# Substitutions in a minibinder against an Emiliania huxleyi BTB domain-containing protein

Target, the BTB domain-containing protein (possibly a single domain of it): MEQQAGSLGERVKLDIGGHRFTTSRTTLCARESMLATMFSGRHQIATDEDGYTFIDRDGRNFHHILNFLRTGEIMLPETEAARRELLAEADFYQFTALLEI

Starting minibinder, 88 residues: SMEEELEKLMKKLYKKQKKELNELLGLTKKEEKEFKKVFKKFYRDMQQFRKLFDDEEGFQAFLKFVEKTAKVNARRFARIVKRQRAAQ

Co-folded model of the target and the binder:
Amino acid sequence: MEQQAGSLGERVKLDIGGHRFTTSRTTLCARESMLATMFSGRHQIATDEDGYTFIDRDGRNFHHILNFLRTGEIMLPETEAARRELLAEADFYQFTALLEI
Amino acid sequence: SMEEELEKLMKKLYKKQKKELNELLGLTKKEEKEFKKVFKKFYRDMQQFRKLFDDEEGFQAFLKFVEKTAKVNARRFARIVKRQRAAQ
């Protein structure tokens, strides 16, 4: 169950393979995933000097995952190759809702 | 250490999930080999995420999610096997 951590509106900065994203803790924790696990509690997550948490993955399609978390609707990439890449990232982060579609 | 705890959990989960899949589906040798490959990738991914958790509270939350995720992944593997068998 959700915990009362610091600020629920706290900004989270992610650097995914050189692609930088800024979002809210609430957005990242909207669905079950490893990202929700990382950011839902009081435990600390390592950041660089600029406050970014680095994840060594391909960030090219991560915006699709963030938009899904923001809206509840998945906007699939146009090509089959990009869709496979998106699913590979969803699998890495264990976005169970996306993996069951 | 955290690495050792994750390793122990992953070995337990592999044995448990393989046994349950075999009871459900009667996996062929090819299908068992594929499950092992998929599970090794899951393990490598979890090793990468483990490094991002710096304290015990976060690590325990991580382990609980790993247990849950292993079940979801096994169900997904079962669906893939059923679909592949039906397509033959």

The site on the target combines a hydrophobic patch (Met34, Met38, Phe92 and Tyr93), the loop around His43, and polar residues including Glu32, Asp91, Gln94 and Glu100. The binder meets it with helices 2 and 3 and their connecting loop. All structures and shifts in binding described here come from computation, and none has been checked by experiment.

Each design alters the working design, the best binder up to that point.

## Design 1: Thr69→Val

Thr69, in binder helix 3, rests against target Gln94. With valine here, predicted binding is stronger, and this becomes the working design. Val69 keeps the contact, while binder Phe65, Val72 and Arg79 now reach target Thr96, Glu100 and the Leu99 backbone, respectively. Exchanging a hydroxyl for a methyl may help the helix settle.

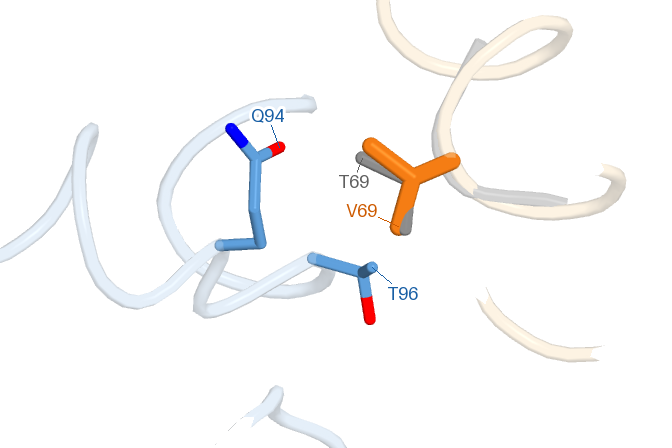
Thr69→Val beside Gln94 and Thr96, with the old side chain gray, the new one orange and target residues blue. Dashes in these pictures mark polar contacts in a single prediction; the text counts only contacts that most of the models share.

## Design 2: Phe49→Gln and Phe65→Ser

Binder Phe49, in helix 2, covers the hydrophobic patch, and Phe65, in helix 3, lies across target Glu32, Ser33, Met34, Thr37, Gln94 and Thr96. Computed binding goes down sharply. No reliable complex emerges, plausibly because two large aromatic surfaces disappear together.

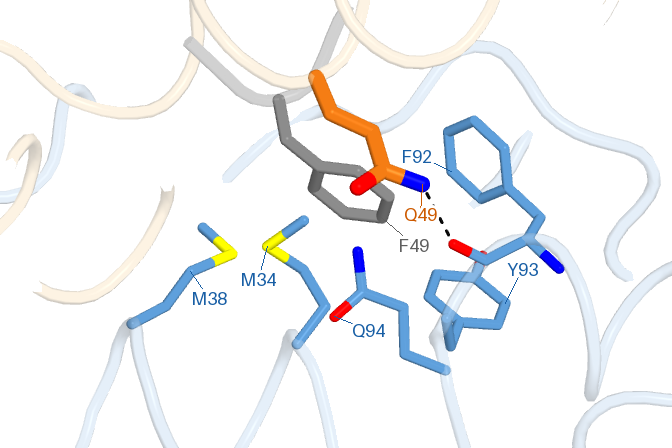
Phe49→Gln with target Met34, Met38, Phe92, Tyr93 and Gln94.

## Design 3: Phe49→Met and Gly58→Ser

Binder Phe49 sits on the patch, while Gly58, in helix 3, grazes target His43. The variant is a poorer predicted binder. Met49 misses target Met38, Ser58 presses on His43, and binder Phe53 loses target Met34, His43 and Ile45. Either substitution could be responsible.

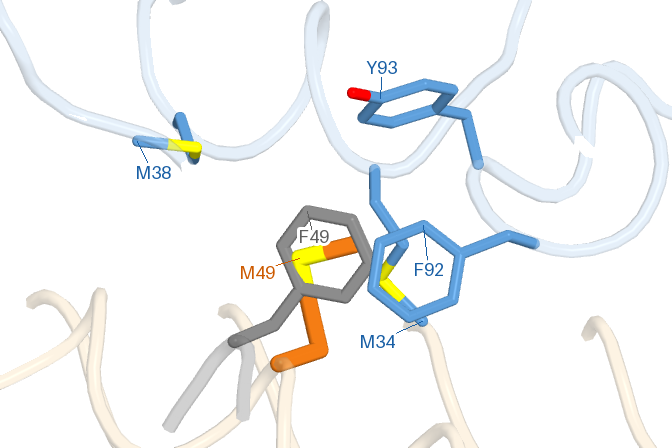
Phe49→Met with target Met34, Met38, Phe92 and Tyr93.

## Design 4: Ala61→Lys

Ala61, in binder helix 3, only just reaches target Thr37. Predicted binding is weaker with lysine. Lys61 hydrogen-bonds to target Ser40, but binder Val72 leaves target Glu100, and binder Arg79 loses its hydrogen bonds to the Leu99 and Glu100 backbone. The new bond may cost a shift of the helix.

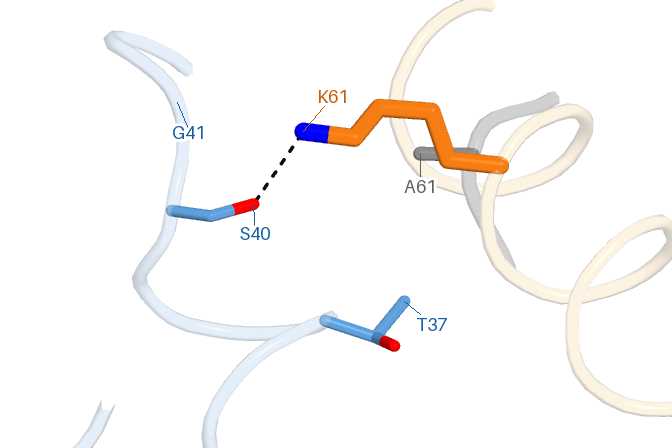
Ala61→Lys near target Thr37, Ser40 and Gly41.

## Design 5: Asp45→His and Phe49→Val

In binder helix 2, Asp45 touches target Phe92 near the similarly charged Asp91, and Phe49 spans the patch. This pair gives a much poorer predicted binder, with no dependable placement. Any relief of charge repulsion is perhaps outweighed by valine's short reach.

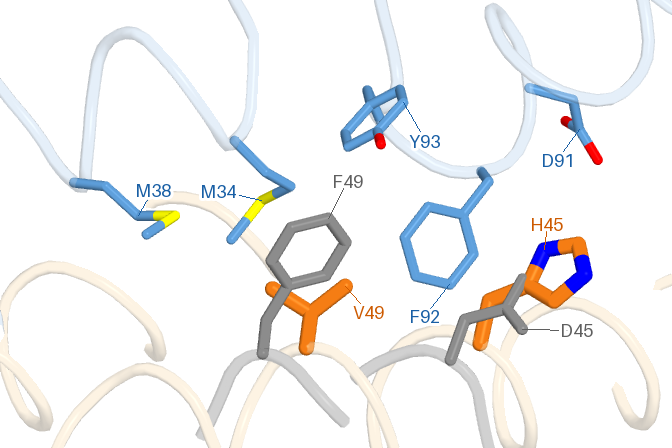
Asp45→His and Phe49→Val with target Met34, Met38, Asp91, Phe92 and Tyr93.

## Design 6: Phe49→Leu

Here only binder Phe49, which contacts the whole patch, is replaced. Computed binding goes down steeply. Leu49 keeps target Met34 and Phe92 but loses Met38 and Tyr93. Binder Leu52 gains target Ile55, while binder Phe53 sheds the same contacts as in design 3. Hydrophobicity alone appears insufficient at position 49.

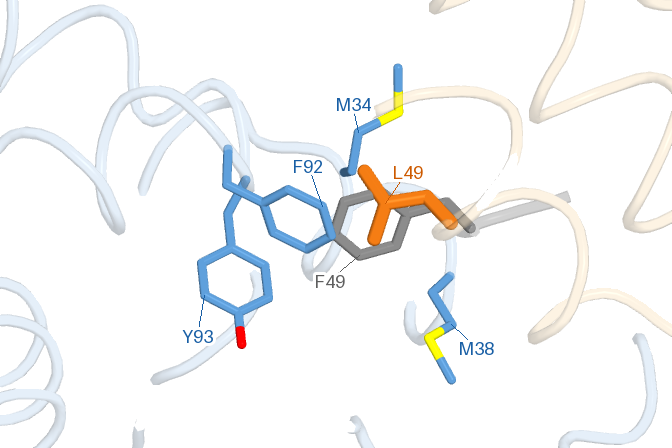
Phe49→Leu with target Met34, Met38, Phe92 and Tyr93.

## Design 7: Gly58→Ala

Binder Gly58 makes marginal contact with target His43. Adding a methyl group yields a poorer predicted binder. Ala58 leans on His43, but binder Phe53 loses target Met34 and His43, and binder Arg79 loses its bond to target Leu99. Like serine earlier, alanine may take space the loop needs to seat Phe53.

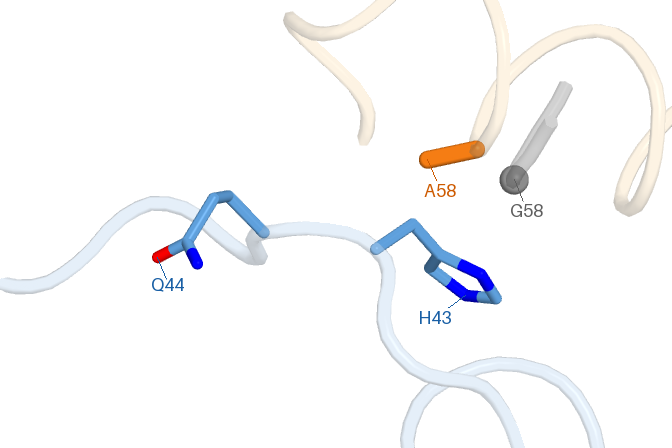
Gly58→Ala beside target His43 and Gln44.

## Design 8: Phe65→His and Arg79→Ile

In binder helix 3, Phe65 bridges the target's Met34 and Gln94 regions, and Arg79 hydrogen-bonds to the backbone of target Leu99 and Glu100. Predicted binding is far weaker. His65 retains only target Met34 and Thr37, hydrogen-bonding to the latter, and Ile79 finds no lasting partner. Both losses may contribute.

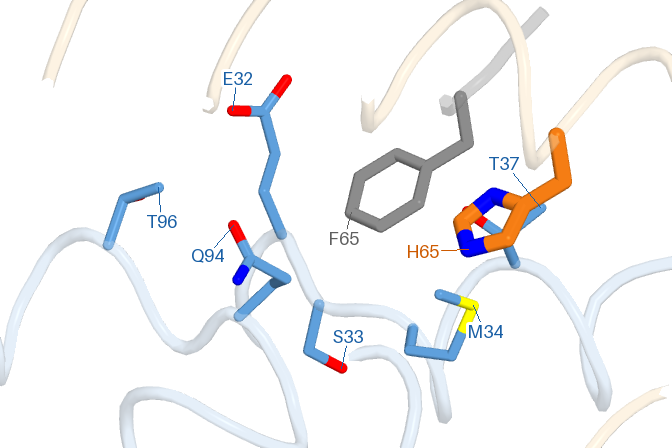
Phe65→His with target Glu32, Ser33, Met34, Thr37, Gln94 and Thr96.

## Design 9: Phe49→Leu and Lys68→Arg

Binder Phe49 occupies the patch, and Lys68, in helix 3, forms a salt bridge with target Glu32. The result is a far poorer predicted binder whose position on the target is uncertain. Arginine preserves the charge but evidently does not compensate for Leu49.

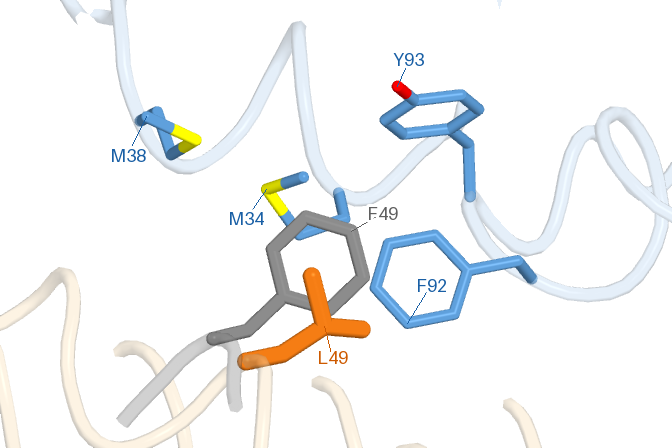
Phe49→Leu against target Met34, Met38, Phe92 and Tyr93.

## Design 10: Lys41→Asp and Phe49→Met

Binder Lys41 pairs with target Asp91, two helical turns from the patch contact of binder Phe49. Computed binding goes down greatly, and no well-defined complex results. Asp41 probably repels Asp91, compounding any cost of methionine.

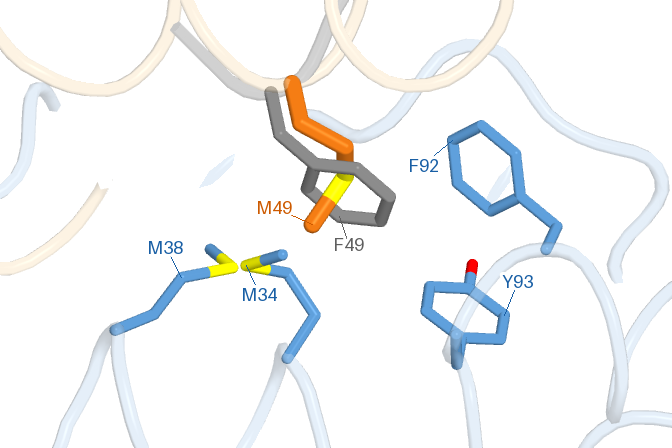
Phe49→Met against target Met34, Met38, Phe92 and Tyr93.

## Design 11: Arg76→Gly

Arg76, in binder helix 3, also forms a salt bridge with target Asp91. With glycine, predicted binding is much weaker and the binder cannot be placed reliably. The lost charge pair and glycine's tendency to loosen helices are both plausible causes.

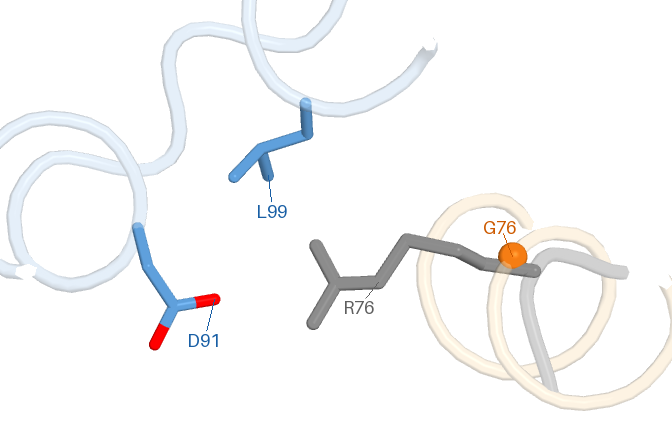
Arg76→Gly near target Asp91 and Leu99.

## Design 12: Phe49→Gln and Phe62→Met

Binder Phe49 covers the patch, sharing target Met34 with Phe62 of binder helix 3. This variant is a much better predicted binder and becomes the working design. Gln49 contacts target Met34, Met38 and Phe92 and hydrogen-bonds to the Phe92 backbone, which may offset losing the ring. Met62 stays on Met34, and binder Arg79 replaces Arg75 in a salt bridge with target Glu100.

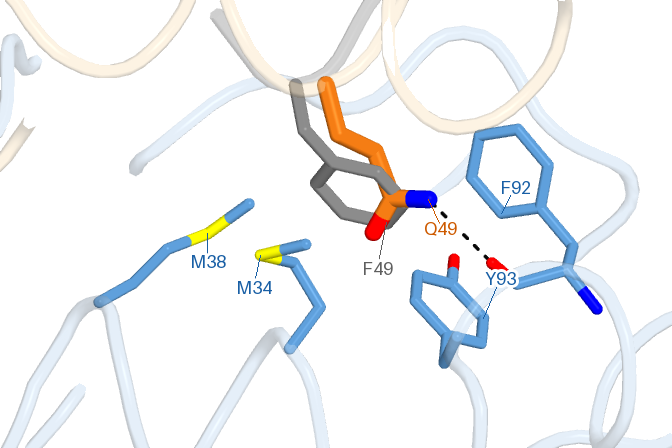
Phe49→Gln with target Met34, Met38, Phe92 and Tyr93.

## Design 13: Gln49→Phe

Binder Gln49, bonded to the target Phe92 backbone, reverts to phenylalanine. Computed binding is essentially unchanged, so the working design keeps glutamine. The ring regains target Tyr93, and binder Leu52 gains a backbone hydrogen bond with target Ala46.

This sequence differs from design 1 only by Met62, which therefore probably accounts for the gain in design 12. Methionine's flexibility may ease packing, although its contacts do not explain the effect.

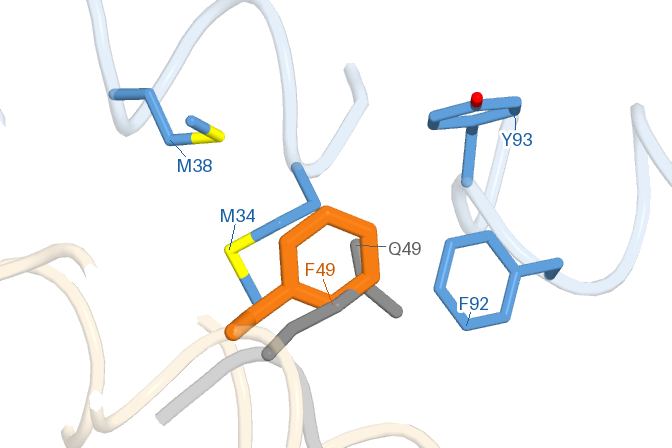
Gln49→Phe with target Met34, Met38, Phe92 and Tyr93.

## Design 14: Gln49→Phe and Asp54→Leu

The same reversion on the patch accompanies a substitution at binder loop residue Asp54, which skims target Gln44. Computed binding goes up, and both substitutions enter the working design. Leu54 lies along target Gln44, Ile45 and Ala46, forming a backbone-to-backbone hydrogen bond with Gln44. Since the reversion alone is neutral, leucine is the likely cause, perhaps by letting the two loops pair more closely.

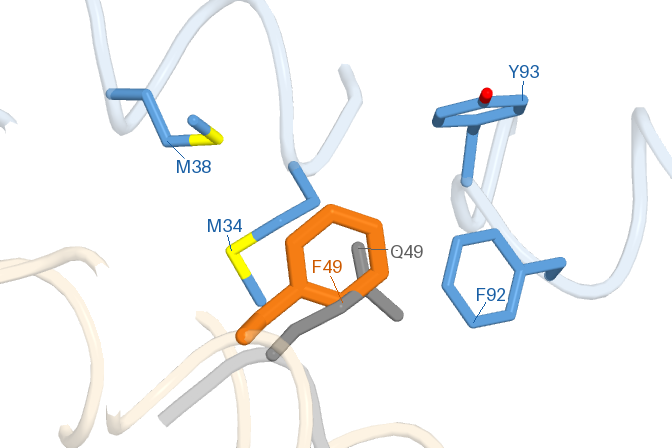
Gln49→Phe against target Met34, Met38, Phe92 and Tyr93.

## Design 15: Phe49→Ser and Arg76→Tyr

Binder Phe49 again spans the patch, while Arg76 engages target Asp91 and Leu99. Predicted binding is far weaker. Ser49 reaches only target Met34, and Tyr76 loses the salt bridge and merely brushes Leu99. Both losses probably matter, given designs 6 and 11.

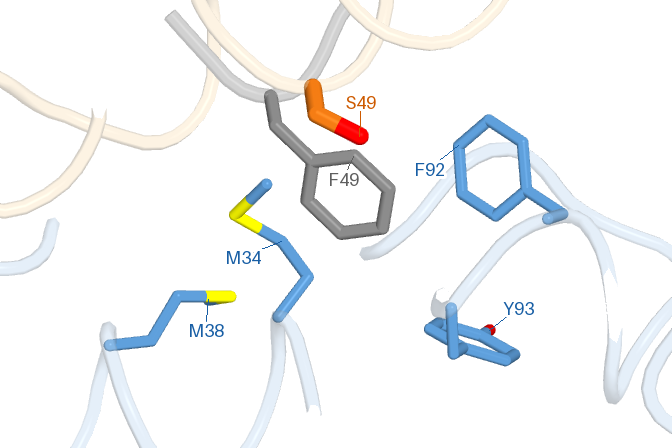
Phe49→Ser with target Met34, Met38, Phe92 and Tyr93.

## Design 16: Phe65→Ile

Binder Phe65 contacts target Glu32, Ser33, Met34, Thr37 and Gln94. Isoleucine makes this a much poorer predicted binder. Ile65 keeps only Thr37, and binder Met46 loses target Gln94. As the serine and histidine variants also suggest, this surface seems to need a broad, nonpolar ring.

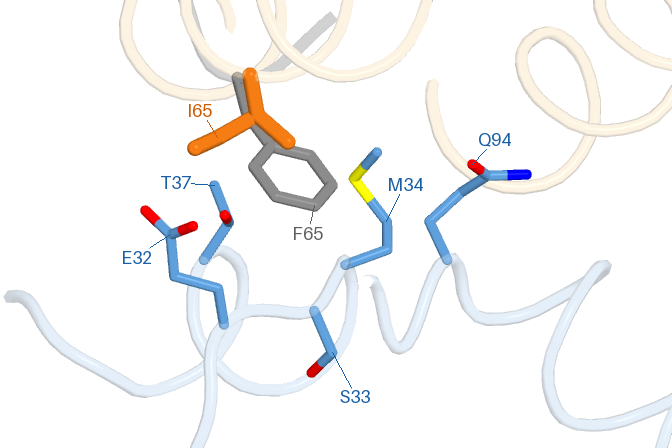
Phe65→Ile with target Glu32, Ser33, Met34, Thr37 and Gln94.

## Final design and the target's preferences

Design 14 is the best overall. It carries Asp54→Leu, Phe62→Met and Thr69→Val, and its predicted binding is far stronger than that of the starting minibinder.

Final sequence: SMEEELEKLMKKLYKKQKKELNELLGLTKKEEKEFKKVFKKFYRDMQQFRKLFLDEEGFQAMLKFVEKVAKVNARRFARIVKRQRAAQ

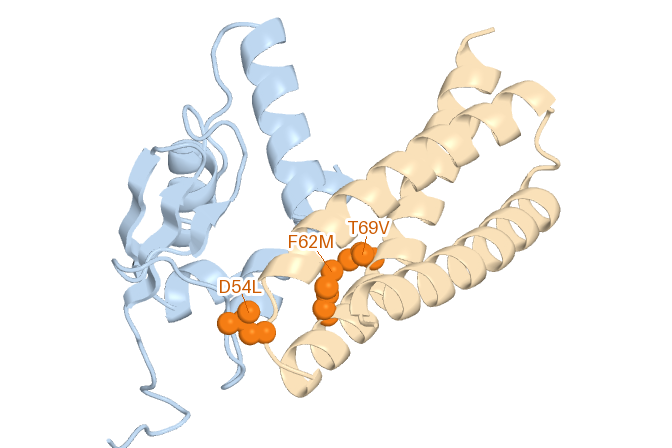
The whole final complex, with the target pale blue, the binder pale orange and side chains that differ from the start as orange spheres.

The predictions favor a binder that surrounds target Met34 with Phe49, Phe53, Met62 and Phe65. Position 49 needs to reach across the patch to target Met38. Phenylalanine does so, and glutamine, with its backbone hydrogen bond, serves about equally well alongside Met62. Every design with leucine, methionine, valine or serine at 49 fares worse, although only leucine is tested alone. Around this core, the predictions prefer leucine at binder position 54, against the target's Gln44 loop, and valine at 69.

The favored designs also keep binder Lys41 and Arg76 facing target Asp91, and binder Lys68 facing target Glu32. The predictions argue against removing the positive charges near Asp91, replacing the phenyl ring at 65, adding a side chain at Gly58 or placing lysine at 61. In the last two cases, a new local contact comes with the loss of established ones elsewhere.